# Replacements in a helical minibinder against a PEP-CTERM protein

A loop tyrosine, surrounded by side chains from two binder helices, was the most distinctive residue of this site on the PEP-CTERM protein-sorting domain-containing protein from Oxalobacteraceae. All structures and binding effects here were computed, and it would take experiments to confirm them.

Target sequence: MNFKAIAVAAALLASAGAHADNYVVDLTGGPTNWTGGFTATHGAGNFTDTFTFTNFSGKGLAAGFAANYAYKGHDINFTSATLNGITLDLTNTGKESAVRFEDLAVNGPLTLIVSGVSIGSASYSGTLDLVAAPVPEPTTYGMMLGGMGLLAFVARRRKQG

Starting binder: DDDDEDLEEFIEALAKIASRFDDELAEELIEAAVAIVENGEGEEELEKIFKDPKNRPAQAFMYEHVLHLISLYRQ

Computed backbone of the complex, before any changes:
């Protein structure tokens, strides 16, 4: 890697930091445990970042964080964060600003929206981890075509309760 | 004296990122980034840490965060 590539990447991210930015994050792993990571860099000013996570849609429990650590007066203050419209906790301890969540129930595609203010040019990074909820086995749904699958499905629900 | 304080602050910020890695990889990350800011060497090692297919893909995206810290040090 050369310095020209580094400088161009930083300049491009900084120029986008004054506006709403959209990111696509590919979740990897599966079929049960999924993970994805992200970084955003902003110049001074307000920002709103939208992260759309792909490769998973359905029920699950999500956990994750996003954080910035102040350095040489460059900092991020988070003002709001939501996952699928659910408001996330923001914490502030000394030089660290963070968004954190755990055991957050989700259904459908995942969208994380993070808003804040950058002081100088600053970055934050984070991860999202997901544990997918069990789905009925394909053979169970195949059997439902004859009505027997419906009976098995109902019996499972009564046991679960 | 001023260089020591600048480097200490850089390592403190870098350690927050490095804490997301295994201890061995975290040490390698810190050593590579410090070599870059002190000697202009270590870029290949840093890239290997983040782009090695054995590492978790989620950690690869933190590479840009580390590069941004390096760029701030150099200001």
């Amino acid at each position: 890697m050369n310095f020209k590539a580094i400088a161009v990447a930083a300049a491009l991210l900084a120029s986008a930091g004054a506006h709403a930015d959209n990111y696509v994050v590919d979740l990897t792993g599966g079929p049960t445990n999924w993970t994805g990571g992200f970084t955003a860099t902003h110049g001074a000013g307000n920002f709103t970042d939208t992260f759309t996570f792909t490769n998973f849609s359905g029920k699950g429990l999500a956990a994750g964080f996003a954080a910035n650590y102040a350095y040489k007066g460059h900092d991020i203050n988070f003002t709001s964060a939501t996952l699928n419209g659910i408001t996330l906790d923001l914490t502030n301890t000394g030089k660290e600003s963070a968004v954190r969540f755990e055991d957050l129930a989700v259904n459908g595609p995942l969208t994380l929206i993070v808003s804040g203010v950058s002081i100088g040019s600053a970055s934050y990074s984070g991860t999202l981890d997901l544990v997918a909820a069990p789905v009925p086995e394909p053979t169970t749904y195949g059997m439902m075509l004859g009505g027997m699958g419906l009976l098995a499905f109902v019996a499972r629900r009564r046991k679960q309760g | 004296d001023d260089d020591d304080e600048d480097l200490e602050e850089f390592i403190e910020a870098l350690a927050k990122i490095a804490s997301r890695f295994d201890d061995e990889l975290a040490e390698e990350l810190i050593e590579a980034a410090v070599a870059i800011v002190e000697n202009g060497e270590g870029e290949e090692e840093l890239e290997k840490i983040f782009k090695d297919p054995k590492n978790r893909p989620a950690q690869a995206f933190m590479y840009e965060h580390v590069l941004h810290l390096i760029s701030l040090y150099r200001q």

That tyrosine was the target's Tyr71. Binder helix 1 lay against it and the target's Tyr69, while helix 4 reached it across the target strands carrying Thr39 and Ser125. A script chose the replacements, and each candidate was built on the best design so far, called the parent.

## Phe10Glu

Phe10Glu was predicted to weaken binding. In helix 1, Phe10 had rested on target Tyr71, whereas the glutamate met target Tyr69 in a shifted pose, and binder Glu9 and Ala13 also left Tyr71. A carboxylate was probably a poor partner for that ring.

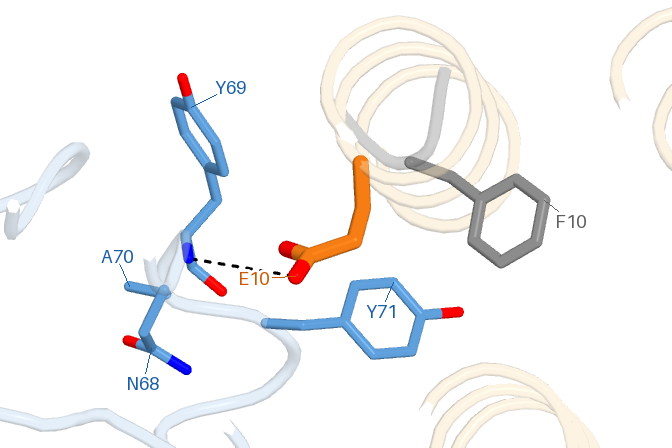
Phe10Glu near target Tyr69 and Tyr71, with the old side chain gray, the new one orange and target residues blue. Each close-up shows one of several predicted models, with close polar atoms joined by dashes; a bond that most other predictions lack is treated as absent in the text.

## Arg20Gln/Arg74Val

Arg20Gln/Arg74Val was predicted to be harmless, without displacing the parent. Gln20 kept the arginine's contact with target Phe65 but lost its hydrogen bond to Ser125, and Val74 in the tail only grazed target Phe3, where Arg74 had packed. New contacts, including binder Phe21 against target Phe65, may have compensated.

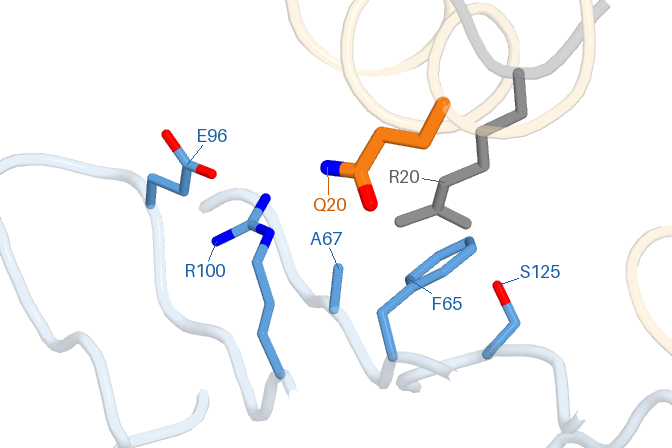
Arg20Gln with target Phe65 and Ser125.

## Glu43Tyr/Glu47Phe/Ala58Tyr

Glu43Tyr/Glu47Phe/Ala58Tyr was expected to reduce affinity sharply, and the complex could not be modelled reliably. None of the original residues, in helices 3 and 4, had more than brushed the target, so their contacts did not explain the loss.

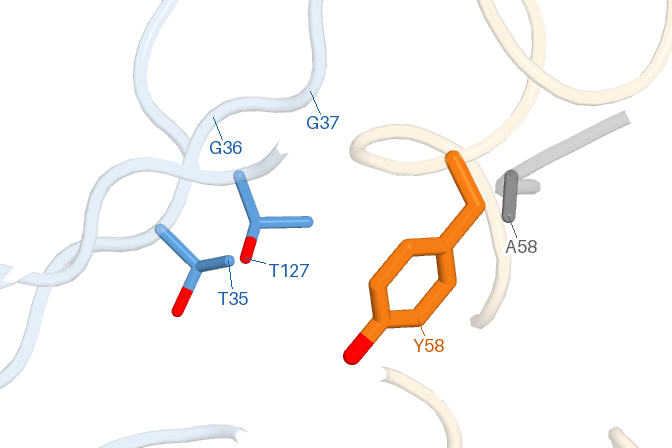
Ala58Tyr beside target Thr35, Gly36, Gly37 and Thr127.

## Leu69Phe/Leu72Gly

Leu69Phe/Leu72Gly was predicted to be very harmful, leaving the binder's placement uncertain. Both helix 4 leucines had covered target Tyr71, and Leu72 also touched target His74. Glycine may have removed that packing and loosened the helix, or phenylalanine may have crowded the site.

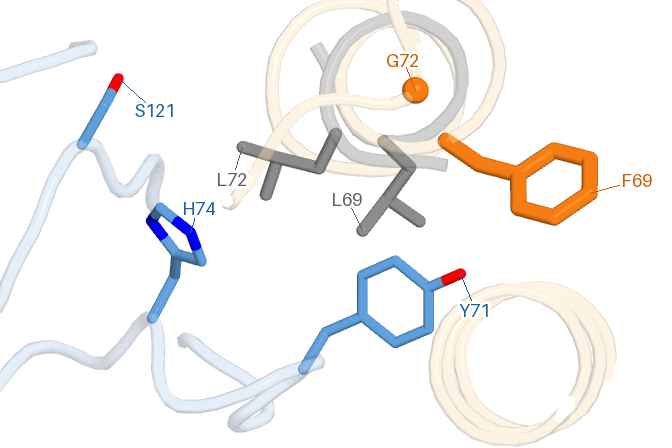
Leu69Phe/Leu72Gly overlaid on the parent's pose, near target Tyr71 and His74.

## Glu43Arg/Leu69Met

Glu43Arg/Leu69Met left predicted binding about the same, and the parent stayed. Binder position 43 lost only a glancing contact with target Met1. Met69 leaned on target Tyr71 as leucine had, suggesting that a flexible hydrophobic side chain could do the same job.

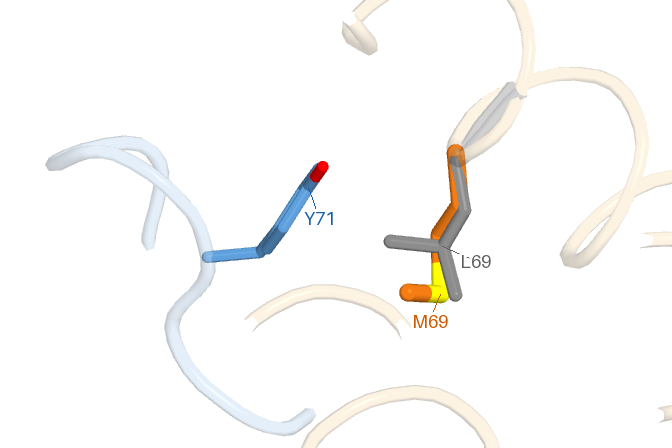
Leu69Met with target Tyr71.

## Phe10Tyr/Glu12Phe

Phe10Tyr/Glu12Phe was expected to leave affinity essentially unchanged and was not kept. Tyr10 retained contact with target Tyr71 and added hydrogen bonds to target Asn68 and the Tyr69 backbone, while Phe12 gave up the glutamate's hydrogen bond and packing with Tyr69. The pose shifted, and gains and losses may have cancelled.

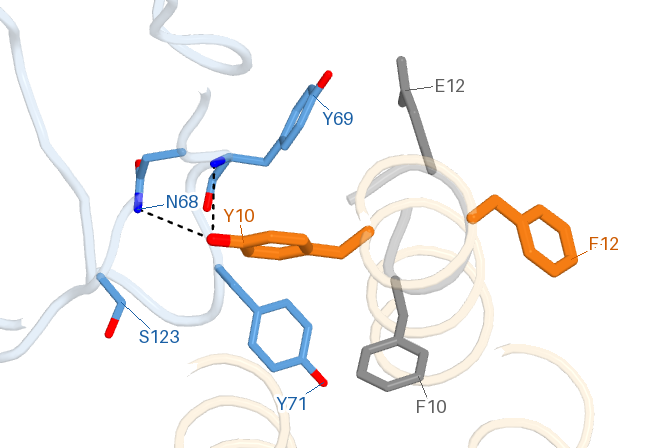
Phe10Tyr/Glu12Phe with target Asn68, Tyr69 and Tyr71.

## Glu43Tyr/Phe61His/Met62Phe

Glu43Tyr/Phe61His/Met62Phe was predicted to strengthen binding greatly and became the parent. In helix 4, Met62 had scarcely reached target Thr39, but Phe62 lay across target Phe65, Ser125, Gly126 and Thr127. A glycine in a strand can leave room for a flat ring, which made this the likeliest source of the gain, although it was never tested alone. His61 preserved the contacts with target Gly37, Phe38 and Thr39, and Tyr43 made no lasting contact.

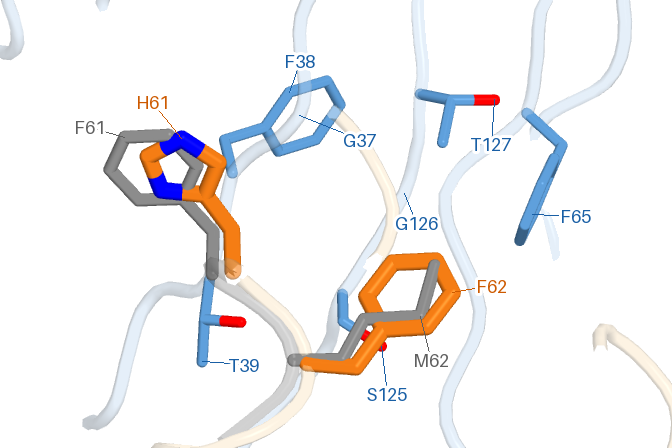
Phe61His/Met62Phe with target Gly37 to Thr39, Phe65 and Ser125 to Thr127.

## Pro57Val/Glu64Ala/Leu69Tyr

Pro57Val/Glu64Ala/Leu69Tyr was predicted to weaken binding severely, and no trustworthy pose emerged. Along helix 4, Pro57 had skimmed target Thr28, Glu64 had rested on target Thr39, and Leu69 on target Tyr71. Lost packing at 64 or excess bulk at 69 could have been responsible.

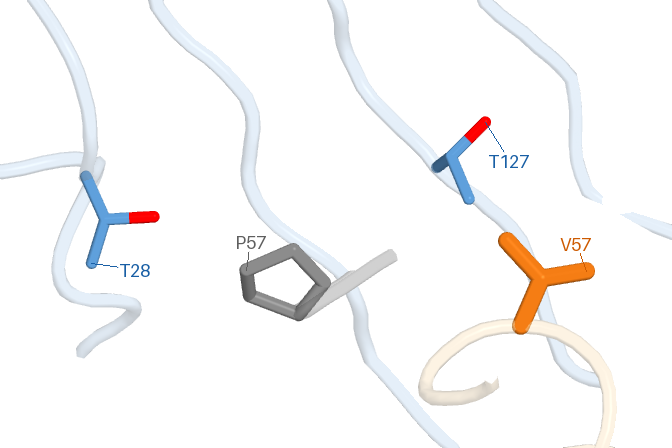
Pro57Val overlaid on the parent's pose, near target Thr28 and Thr127.

## Lys16Val/Glu64Tyr/His65Thr

A large drop in affinity was expected from Lys16Val/Glu64Tyr/His65Thr. Val16 and Tyr64 still touched target Tyr69 and Thr39, respectively. Thr65 kept a hydrogen bond to target Ser125 but lost the histidine's packing along Ser123 to Ser125 and its bond to the Ser123 backbone. The missing ring plausibly mattered, though binder Glu9 also lost its salt bridge to target Lys95.

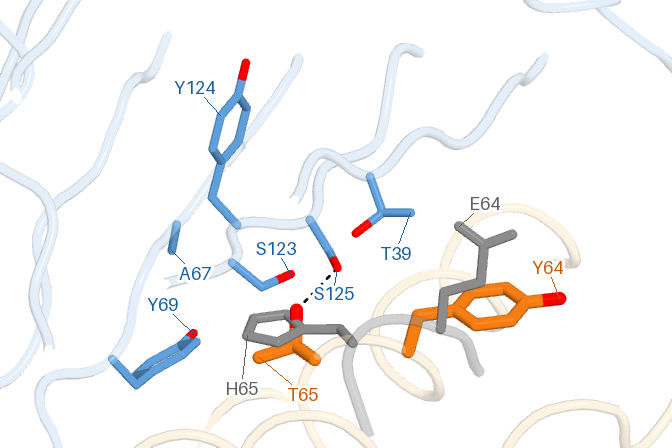
Glu64Tyr/His65Thr with target Thr39 and Ser123 to Ser125.

## Leu25Ser

Leu25Ser was predicted to be helpful and was carried forward. Neither side chain at this helix 2 position made steady contact with the target, so the interface offered no explanation.

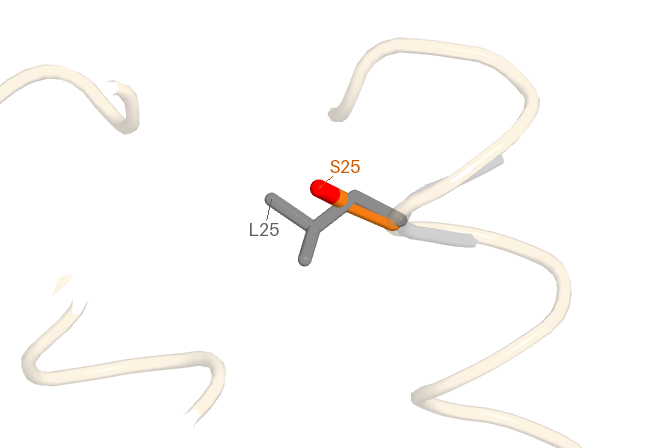
Leu25Ser, with no target residue close enough to be drawn.

## Glu64Ser/Gln75Glu

Glu64Ser/Gln75Glu was expected to reduce affinity greatly. The shorter Ser64 hardly reached target Thr39, and binder Phe62 lost touch with target Thr127. At the binder's end, Glu75 traded a backbone hydrogen bond with target Lys72 for a hydrogen bond to His74. Either change could have loosened the fit.

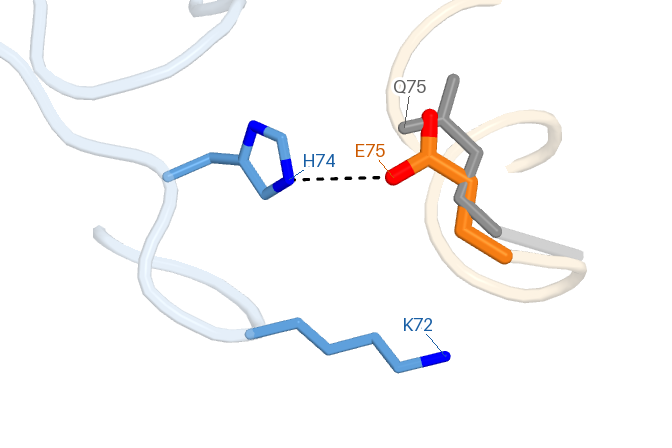
Gln75Glu with target Lys72 and His74.

## Phe10Leu/Asp52Ala

Phe10Leu/Asp52Ala was expected to enhance affinity, and this candidate became the parent. Leu10 stayed on target Tyr71, suggesting that hydrophobic contact there did not require a ring, while loop position 52 remained off the interface. Binder Asp6 gained a backbone hydrogen bond to target Tyr71 and a salt bridge to Lys72, although binder Glu12 left target Tyr69. The replacements' contributions could not be separated.

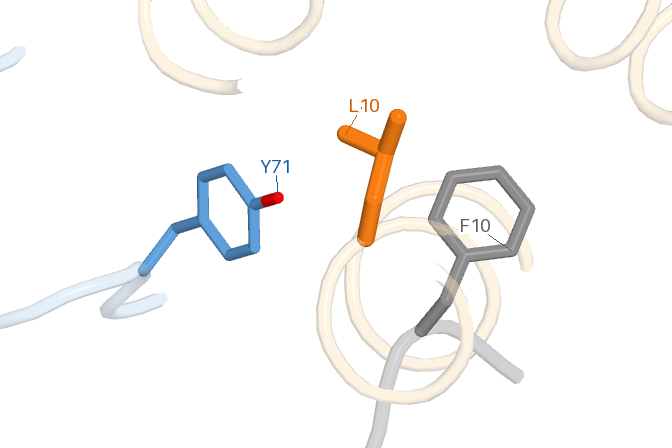
Phe10Leu with target Tyr71.

## Ala13Gly/Phe62Thr/Tyr73Met

Ala13Gly/Phe62Thr/Tyr73Met was predicted to be very harmful, with no dependable model of the complex. Threonine probably could not cover the patch around target Gly126 as Phe62 had, and glycine may have destabilized helix 1. Tyr73 had bonded to target Lys72 through its backbone, which methionine could in principle also do.

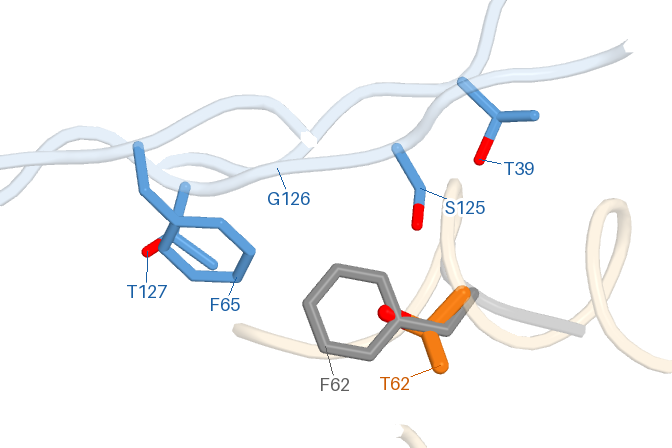
Phe62Thr overlaid on the parent's pose, near target Phe65, Gly126 and Thr127.

## Glu28Lys/Ala58Arg

Weaker binding was predicted for Glu28Lys/Ala58Arg. Position 28 in helix 2 had no steady contact either way. Ala58 had sat against target Gly36, but arginine lost that contact, and nearby binder Arg56 lost its hydrogen bond to target Thr35 and salt bridge to Asp129. A second long, positive side chain may have disturbed this close approach.

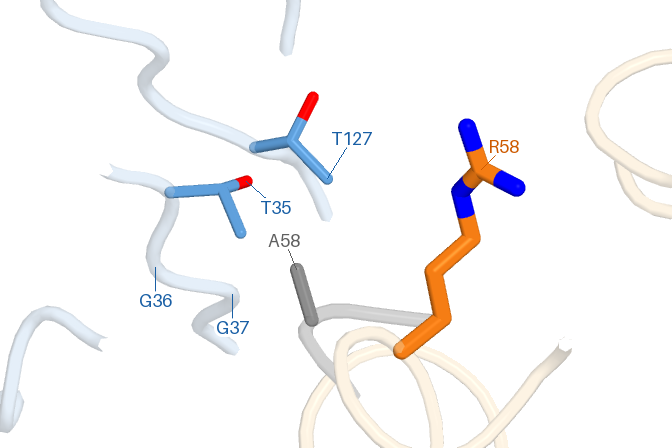
Ala58Arg with target Thr35, Gly36, Gly37 and Thr127.

## Arg20Thr/His68Asn/Arg74Asp

Arg20Thr/His68Asn/Arg74Asp was predicted to weaken binding drastically, and the binder could not be placed with confidence. In helix 4, His68 had fitted against target Thr41 and Ser121 to Ser123, hydrogen bonding to both serines. Asparagine may have been too small for that role, but the loss of Arg20, which had touched target Phe65, or of Arg74 could also have been to blame.

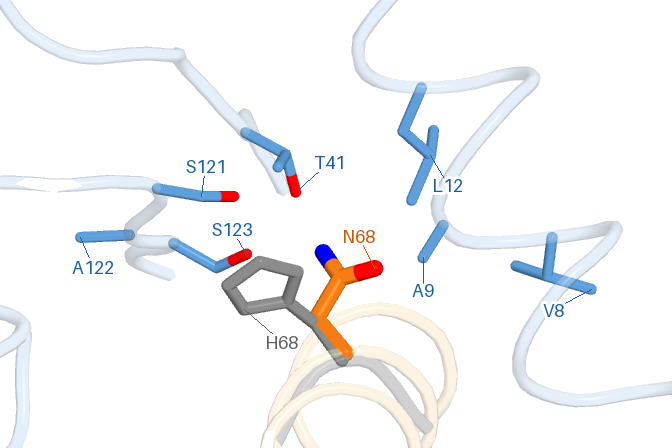
His68Asn overlaid on the parent's pose, near target Thr41 and Ser121 to Ser123.

## Arg74Leu

Arg74Leu alone was expected to reduce affinity sharply. The arginine had only brushed target Lys72, yet with leucine, which made no steady contact, binder Leu72 and Tyr73 lost their backbone hydrogen bonds to that lysine. The tail may have changed shape. Valine had been tolerated here alongside Arg20Gln in an earlier parent, so the effect could depend on context.

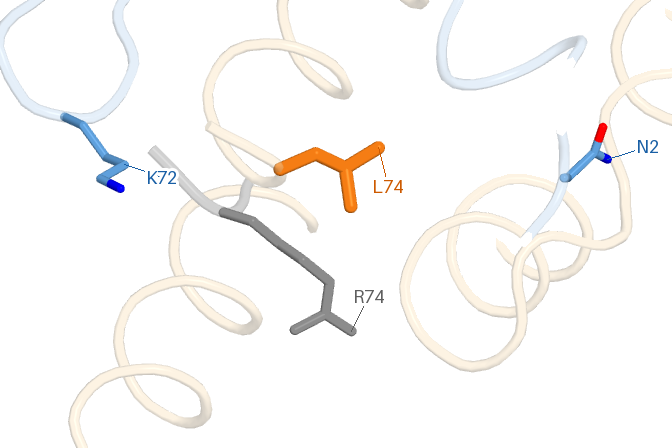
Arg74Leu with target Asn2 and Lys72.

## Glu9Asp/Leu67Trp/Leu72Gly

Glu9Asp/Leu67Trp/Leu72Gly was predicted to be severely harmful and gave no convincing pose. Glu9 had linked helix 1 to target Tyr71, the Lys72 backbone and Lys95, a span aspartate may have been too short to cover. Glycine again removed the leucine facing target Tyr71 and His74, while tryptophan added bulk at a position without steady contact. No single cause could be assigned.

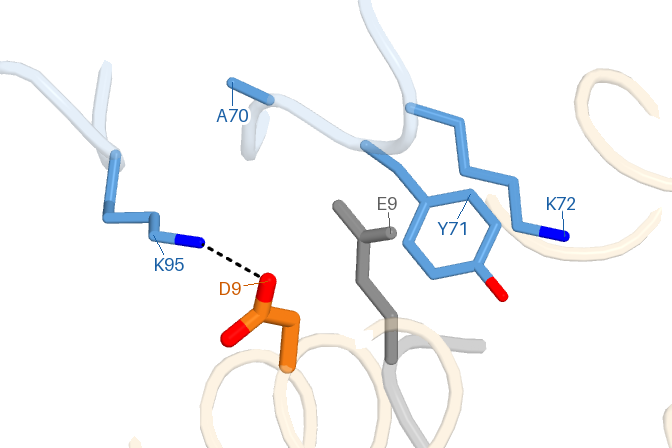
Glu9Asp with target Tyr71, Lys72 and Lys95.

## What the predictions favored

The best design carried Phe10Leu/Leu25Ser/Glu43Tyr/Asp52Ala/Phe61His/Met62Phe and was predicted to bind far more strongly than the starting binder, with a confidently modelled interface.

Final binder: DDDDEDLEELIEALAKIASRFDDESAEELIEAAVAIVENGEGYEELEKIFKAPKNRPAQAHFYEHVLHLISLYRQ

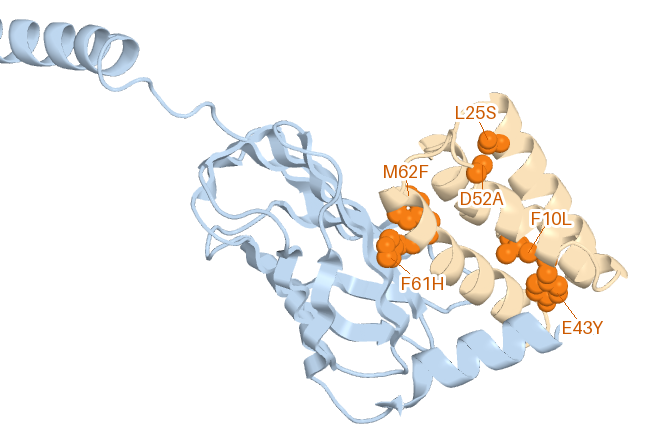
The final complex, with the target pale blue, the binder pale orange and side chains that differ from the start as orange spheres.

Around target Tyr71, the predictions favored hydrophobic side chains at binder positions 10, 69 and 72, with leucine serving at each. Acidic binder residues Asp6 and Glu9 paired with target Lys72 and Lys95, and the tail's backbone also held Lys72. Across the strands, the favored helix 4 offered a small Ala58 to target Gly36, an aromatic Phe62 to the Gly126 patch and a long Glu64 to Thr39. Its His65 and His68 combined ring packing with hydrogen bonds to the target's serines.

The changes to avoid were a negative charge at binder position 10, bulk at 58, aromatic rings at 69, glycine at 72, leucine at 74, and smaller side chains at 9, 62, 64, 65 or 68. Only the warnings at 10 and 74 came from single replacements, and the rest were inferred from combinations predicted to weaken binding.